The target was an SDR family oxidoreductase from Streptomyces.

Target sequence: GRGVRFNTVAPGPVYTRPEARDLFDALAETTAIKRAAEPEEIAEVVAFLVSPKAGYITGATVAVDGGRTAI

Starting minibinder sequence: SLNIILYGFTVKAANKAVRKAKAAMRAATLAGQKELDIDITVFNDKGVSEKDIESYLEERLEEAYDDVLEEFGLDEEDGLDVDITIIIPNAN

Computed backbone of the complex, before any changes:
Amino acid sequence: GRGVRFNTVAPGPVYTRPEARDLFDALAETTAIKRAAEPEEIAEVVAFLVSPKAGYITGATVAVDGGRTAI
Amino acid sequence: SLNIILYGFTVKAANKAVRKAKAAMRAATLAGQKELDIDITVFNDKGVSEKDIESYLEERLEEAYDDVLEEFGLDEEDGLDVDITIIIPNAN
Repeated sequence: GRGVRFNTVAPGPVYTRPEARDLFDALAETTAIKRAAEPEEIAEVVAFLVSPKAGYITGATVAVDGGRTAI
Repeated sequence: SLNIILYGFTVKAANKAVRKAKAAMRAATLAGQKELDIDITVFNDKGVSEKDIESYLEERLEEAYDDVLEEFGLDEEDGLDVDITIIIPNAN
């Protein structure tokens, strides 16, 4: 085996609770995209990072935040 | 894959998470599995440095992995492939 591979995902706001949508919409104003992510959008990044296709990615922090940290 | 959630980051909580991950590594090795994916979600409401969270977990989990290899008399080439994703919601 290859041993252990570590990566970090830093999500922005995520629509995790339908009853709290106003909160997530307010947080979404801090993003460039002006919306929170759906949970599936974060899950797809995690799935890619653990796949063999991402084998050259290790020790990375991947911001999945609608561009929040870029503005 | 194994999903571990920490509500706040303390050494006690992190060590418990590492023990859970180590047990899963051991079980996967016993079952003859080739790979194990572990997601560790840290709700960092107390603002512990993200670098400190990452470094602590990485070091302890590498130690756990090495311990499991030693338990089974395996080297890294013959051992389990472990992919660890640390997820820190609402970072900053």

All structures and effects on binding are computed predictions, best read as informed guesses rather than measurements.

The first trial assessed E54R, and predicted binding was on par with that of the starting design. In the binder's second helix, Glu54 had both hydrogen-bonded to and rested against target Thr8. Arginine kept only the packing, suggesting that the bond was dispensable. The starting design remained the incumbent.

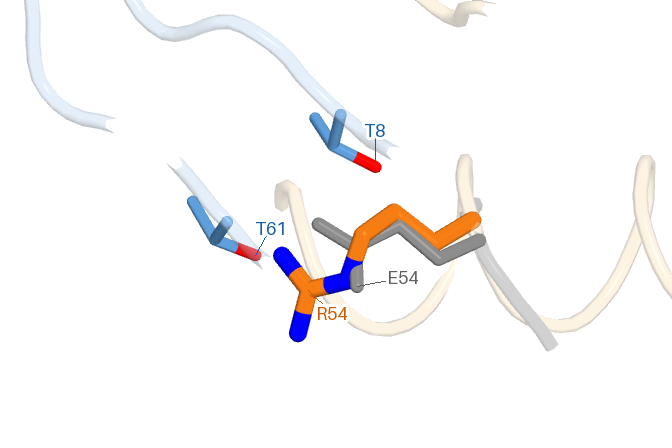
E54R near target Thr8 and Thr61, with the old side chain in gray, the new one in orange and target residues in blue. These views use one predicted model apiece and draw its polar contacts as dashes; the description keeps to bonds found in a majority of the models.

I84F/I86L was evaluated next, and the prediction was favorable. Both positions lie on the binder's third strand, which pairs with a target strand through backbone hydrogen bonds. Those bonds persisted, Phe84 packed against target Val4 and Phe6 as isoleucine had, and Leu86 reached target Phe6 in addition to Thr8. Fuller hydrophobic coverage of Phe6 may explain the gain. The pair was carried forward.

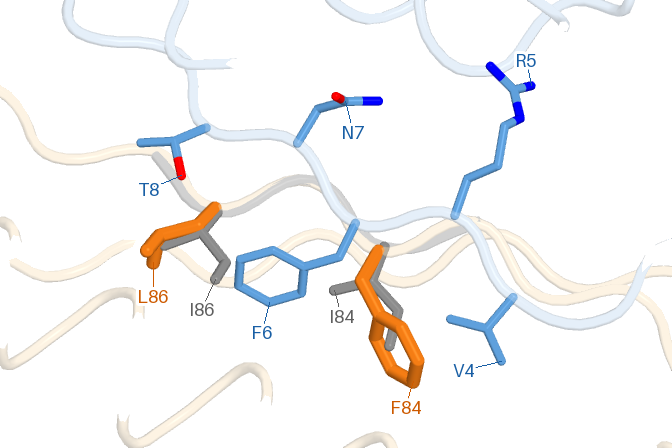
I84F/I86L beside target Val4, Arg5, Phe6, Asn7 and Thr8.

K51L raised predicted affinity and was retained. Neither lysine nor leucine at this second-helix position touched the target consistently, so the contacts did not explain the improvement.

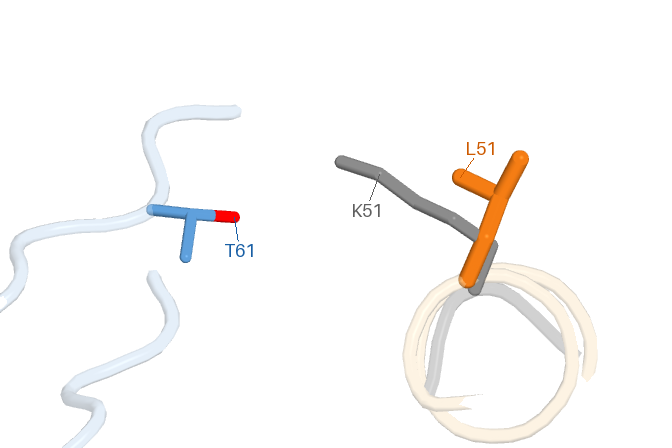
K51L, shown with target Thr61.

D37G/E62Q amounted to a downgrade in modelled binding. Glycine removed the contact between Asp37, on the binder's second strand, and target Val50, and may also have loosened that strand. Helix position 62 only grazed target Val4 with either residue. The glycine was the likelier cause, although it was not tested alone.

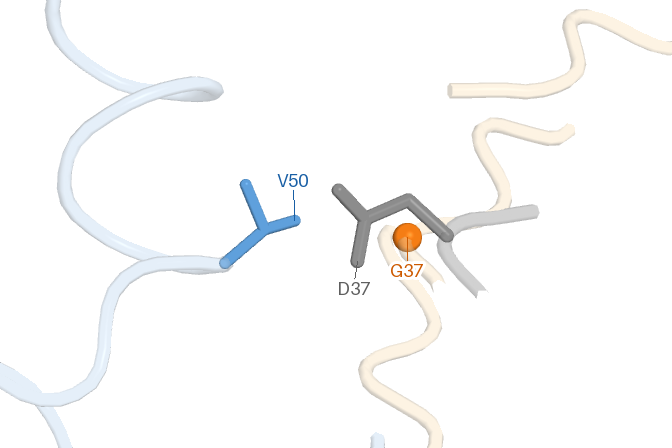
D37G, shown with target Val50.

For Y65M/I88W, the predicted outcome was a large loss of affinity. In the second helix, binder Tyr65 had covered target Gly3 and Val4, while Ile88 of the pairing strand had packed against target Thr8 and made backbone bonds to Val9. The variant could not be placed reliably, leaving open whether the missing tyrosine ring or the bulky tryptophan was responsible.

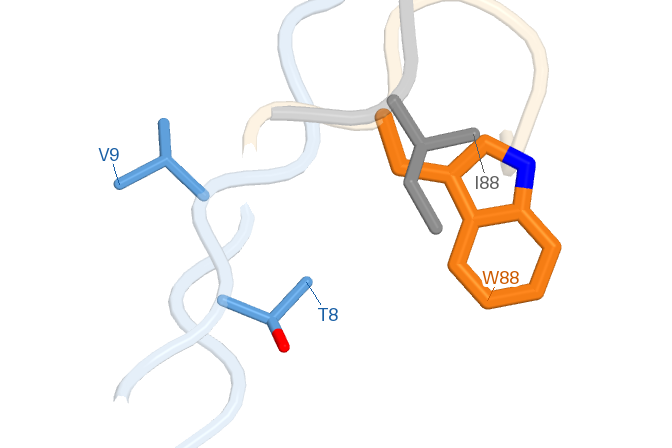
I88W beside target Thr8 and Val9.

The D39P/L57P variant was predicted to bind far more weakly than the incumbent, and its placement was also uncertain. Binder Asp39, in the second strand, had only brushed target Val46, whereas Leu57, in the second helix, had contacted target Phe6. Proline lacks a backbone amide hydrogen and disrupts both strands and helices, so damage to the fold was plausible.

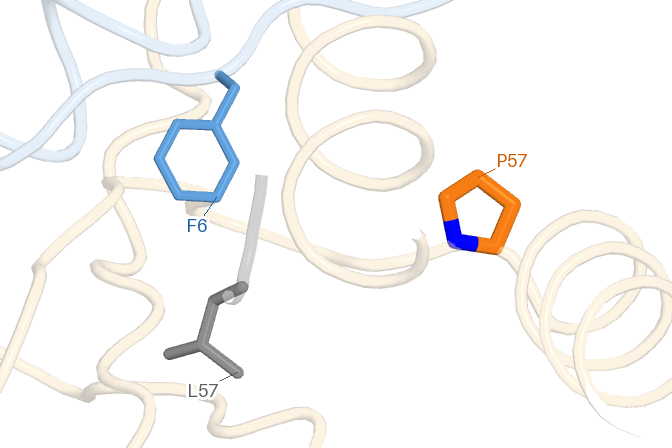
L57P near target Phe6, with the variant laid onto the earlier design's pose.

The computed effect of E58D was unfavorable. This second-helix residue lay against target Phe6 before and after the change. Aspartate is shorter and a poorer helix former than glutamate, and it may have brought charge nearer the ring while offering less nonpolar surface.

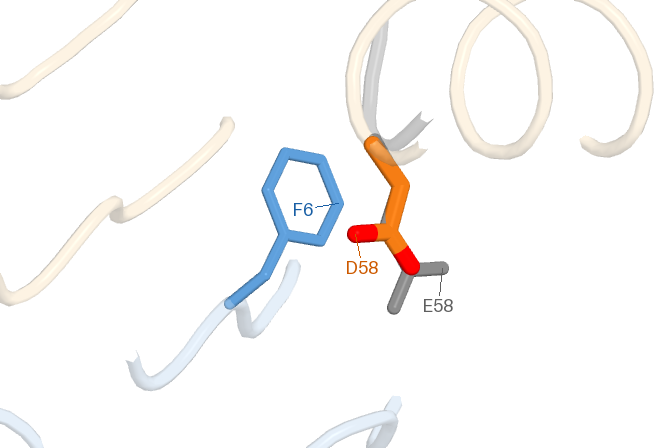
E58D beside target Phe6.

Y65F/F84L sharply lowered predicted affinity. Binder Phe65 still covered target Gly3 and Val4, and Leu84 still met target Val4 and Phe6, but binder Asp81 lost a hydrogen bond to the Gly3 backbone. Such similar contacts hardly accounted for the size of the drop, which could have involved the tyrosine hydroxyl, the ring at 84 or both.

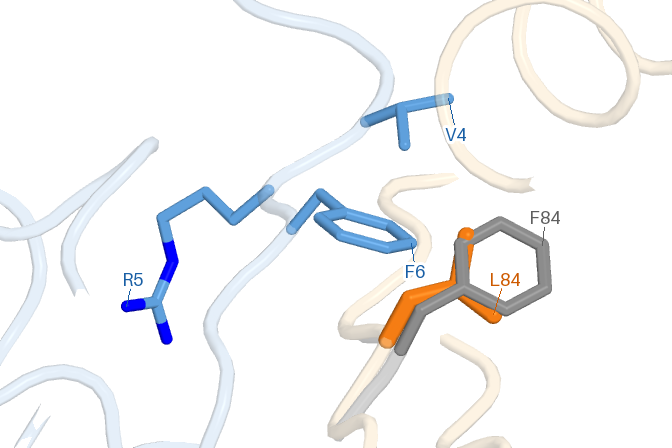
F84L beside target Val4, Arg5 and Phe6.

F84V was a downgrade in predicted binding. Valine preserved the strand pairing and the contact with target Phe6 but no longer reached target Val4, which binder Val82 touched instead. The bond from binder Asp81 was again lost. This single change suggested that the aromatic ring filled the site better than a small aliphatic group.

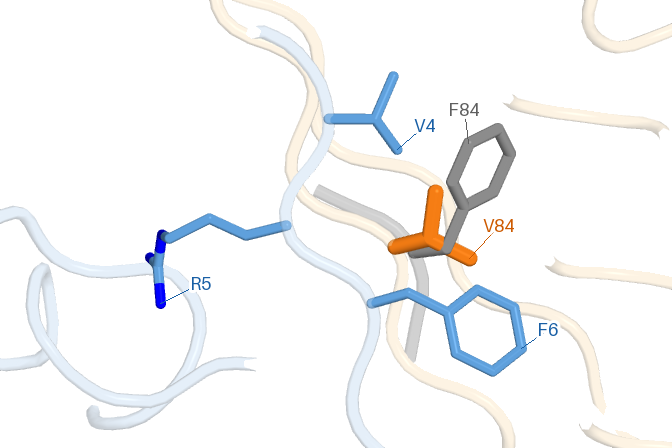
F84V beside target Val4, Arg5 and Phe6.

For E58K/N92H, the prediction was essentially no change in affinity. Binder Lys58 rested on target Phe6 as glutamate had, despite the reversed charge, although binder Leu57 lost touch with that ring. At the binder's C-terminus, histidine replaced glancing contacts with target Arg68 and Thr69 by packing against Leu27. The incumbent was kept.

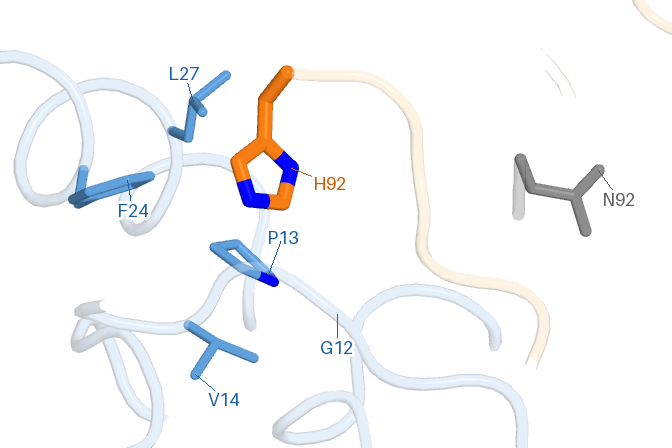
N92H near target Pro13, Val14, Phe24 and Leu27, with the old binder laid onto the new pose.

The L86T variant had weaker predicted binding than the incumbent. Threonine maintained the backbone bonds to target Asn7 and Val9 and the packing against Thr8, but fell short of Phe6. This supported a role for leucine's longer, nonpolar side chain in covering that ring.

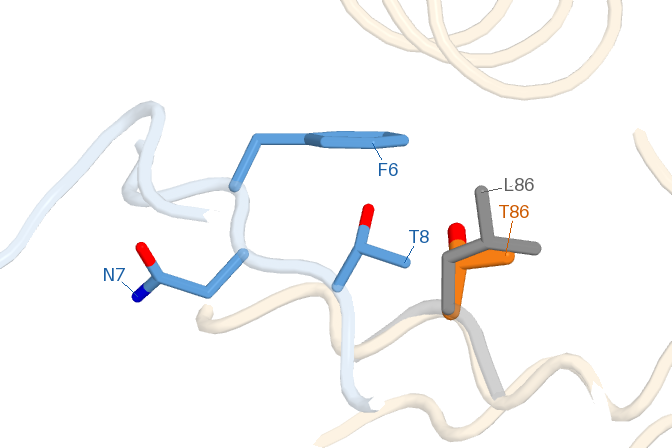
L86T beside target Phe6, Asn7 and Thr8.

P89F received a favorable prediction. At the end of the pairing strand, proline had scarcely touched target Pro11, whereas phenylalanine packed against it, and binder Ile87 gained contact with target Val46. Aromatic rings associate well with proline rings, a likely source of the benefit. This variant became the incumbent.

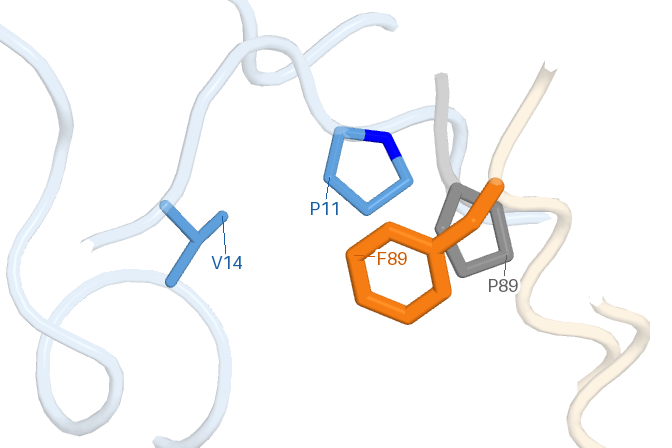
P89F near target Pro11 and Val14.

E58R/D83Q raised modelled affinity, and both changes were kept. Binder Arg58 remained against target Phe6, where its long side chain could favor a cation–π interaction. On the pairing strand, Gln83 retained contact with target Val50 but gave up aspartate's salt bridge to target Arg5, and binder Glu76 lost a backbone bond to target Gly1. The salt bridge thus appeared unnecessary, but neither change could be credited individually.

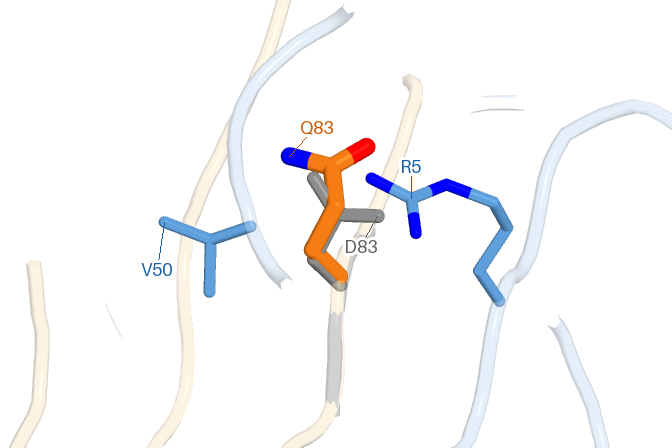
D83Q beside target Arg5 and Val50.

R58I/E77D represented a large downgrade in predicted binding. Binder Ile58 still touched target Phe6, and loop residue 77 went from no lasting contact to grazing target Arg2. A β-branched residue may have suited the helix poorly, but the contacts offered little explanation and the changes were not separated.

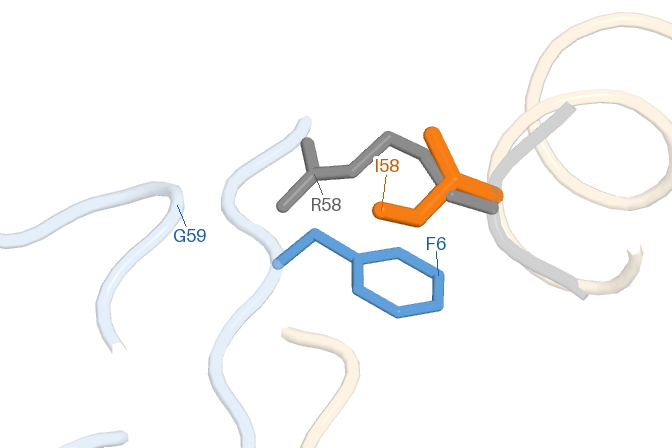
R58I near target Phe6 and Gly59.

For F89A, the predicted outcome was a large loss of affinity. Alanine left target Pro11 and only brushed Val9, and the binder shifted. Binder Asp37 lost target Val50, while binder Glu54 moved from target Thr8 and Thr61 to Phe6. The ring at 89 therefore seemed to anchor this end of the interface.

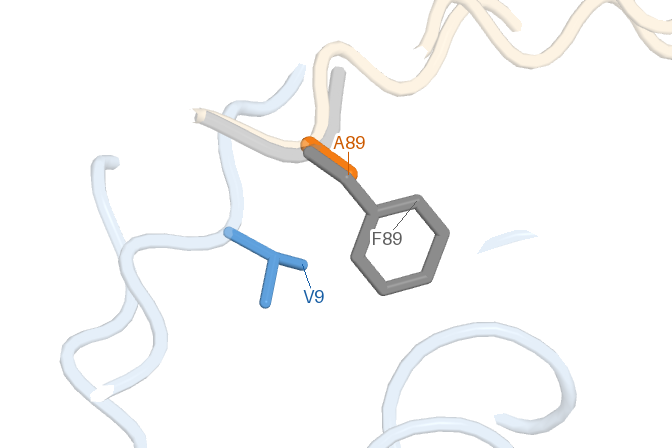
F89A near target Val9, with the old binder laid onto the new pose.

The F84I/F89E variant was expected to bind more weakly than the incumbent. Binder Ile84 kept target Phe6 but not Val4, and Glu89 placed a charged side chain against nonpolar target Pro11. Binder Glu54 also lost its contacts with target Thr8 and Thr61. Removing either aromatic ring could have contributed.

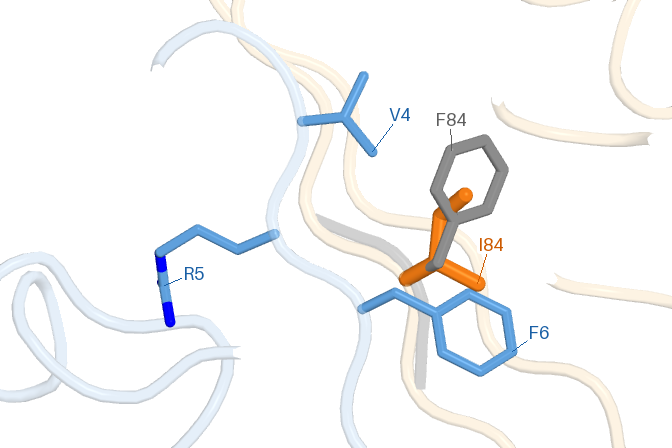
F84I beside target Val4, Arg5 and Phe6.

The prediction for E76D/L86V was strongly unfavorable. Binder Val86 still touched target Phe6, but it left Thr8 and made backbone bonds to Arg5 and Asn7 instead of Asn7 and Val9, indicating a slip in strand register. Loop residue 76 exchanged its bond to the target Arg2 backbone for one to Gly1. The displaced binder also lost the contacts of its Asp37 with target Val50 and its Glu54 with target Thr8 and Thr61.

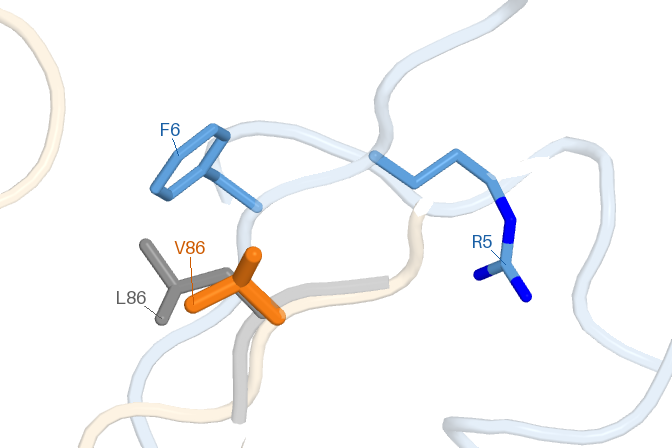
L86V near target Arg5 and Phe6, with the old binder laid onto the new pose.

E76D alone left predicted affinity about unchanged and was not adopted. Aspartate lost the hydrogen bond to the target Arg2 backbone and instead lay against Gly1 and Arg2. This tolerance pointed to L86V as the main cause of the preceding loss.

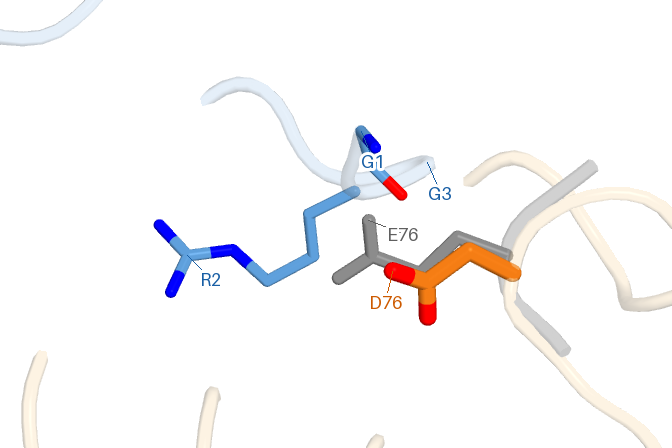
E76D beside target Gly1, Arg2 and Gly3.

The best design overall carried K51L/E58R/D83Q/I84F/I86L/P89F. It was predicted to bind far better than the starting design, with a confidently modelled interface.

Final sequence: SLNIILYGFTVKAANKAVRKAKAAMRAATLAGQKELDIDITVFNDKGVSELDIESYLRERLEEAYDDVLEEFGLDEEDGLDVQFTLIIFNAN

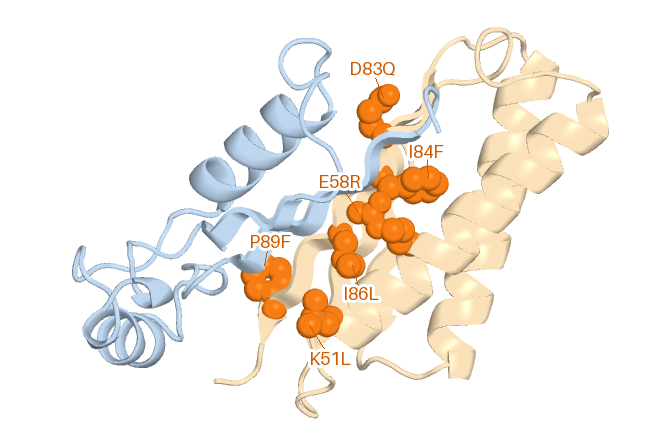
The final complex, with the target in pale blue, the binder in pale orange and side chains that differ from the start as orange spheres.

For this target, the predictions favored a binder strand, spanning positions 82 to 88, paired with the backbone from target Gly3 to Val9 and bearing large hydrophobic side chains. The preferred residues were phenylalanine at 84 over target Val4 and Phe6, leucine at 86 over Phe6 and Thr8, and phenylalanine at 89 against Pro11. Binder Thr85 and Ile87 covered target Val46, while binder Asp37 and Gln83 met Val50.

On the adjoining helix, the best design placed Leu61 and a long, flexible residue at 58 against target Phe6, with Tyr65 over target Gly3 and Val4, although the tyrosine was never changed alone. Leu51 helped without steady contact. The side-chain bonds from binder positions 54 and 76 and the salt bridge from 83 appeared expendable.

The predictions argued against smaller side chains at 84, 86 and 89 and against aspartate at 58. On the less certain evidence of paired changes, they also disfavored glycine at 37, isoleucine at 58, tryptophan at 88 and proline within the second strand or second helix.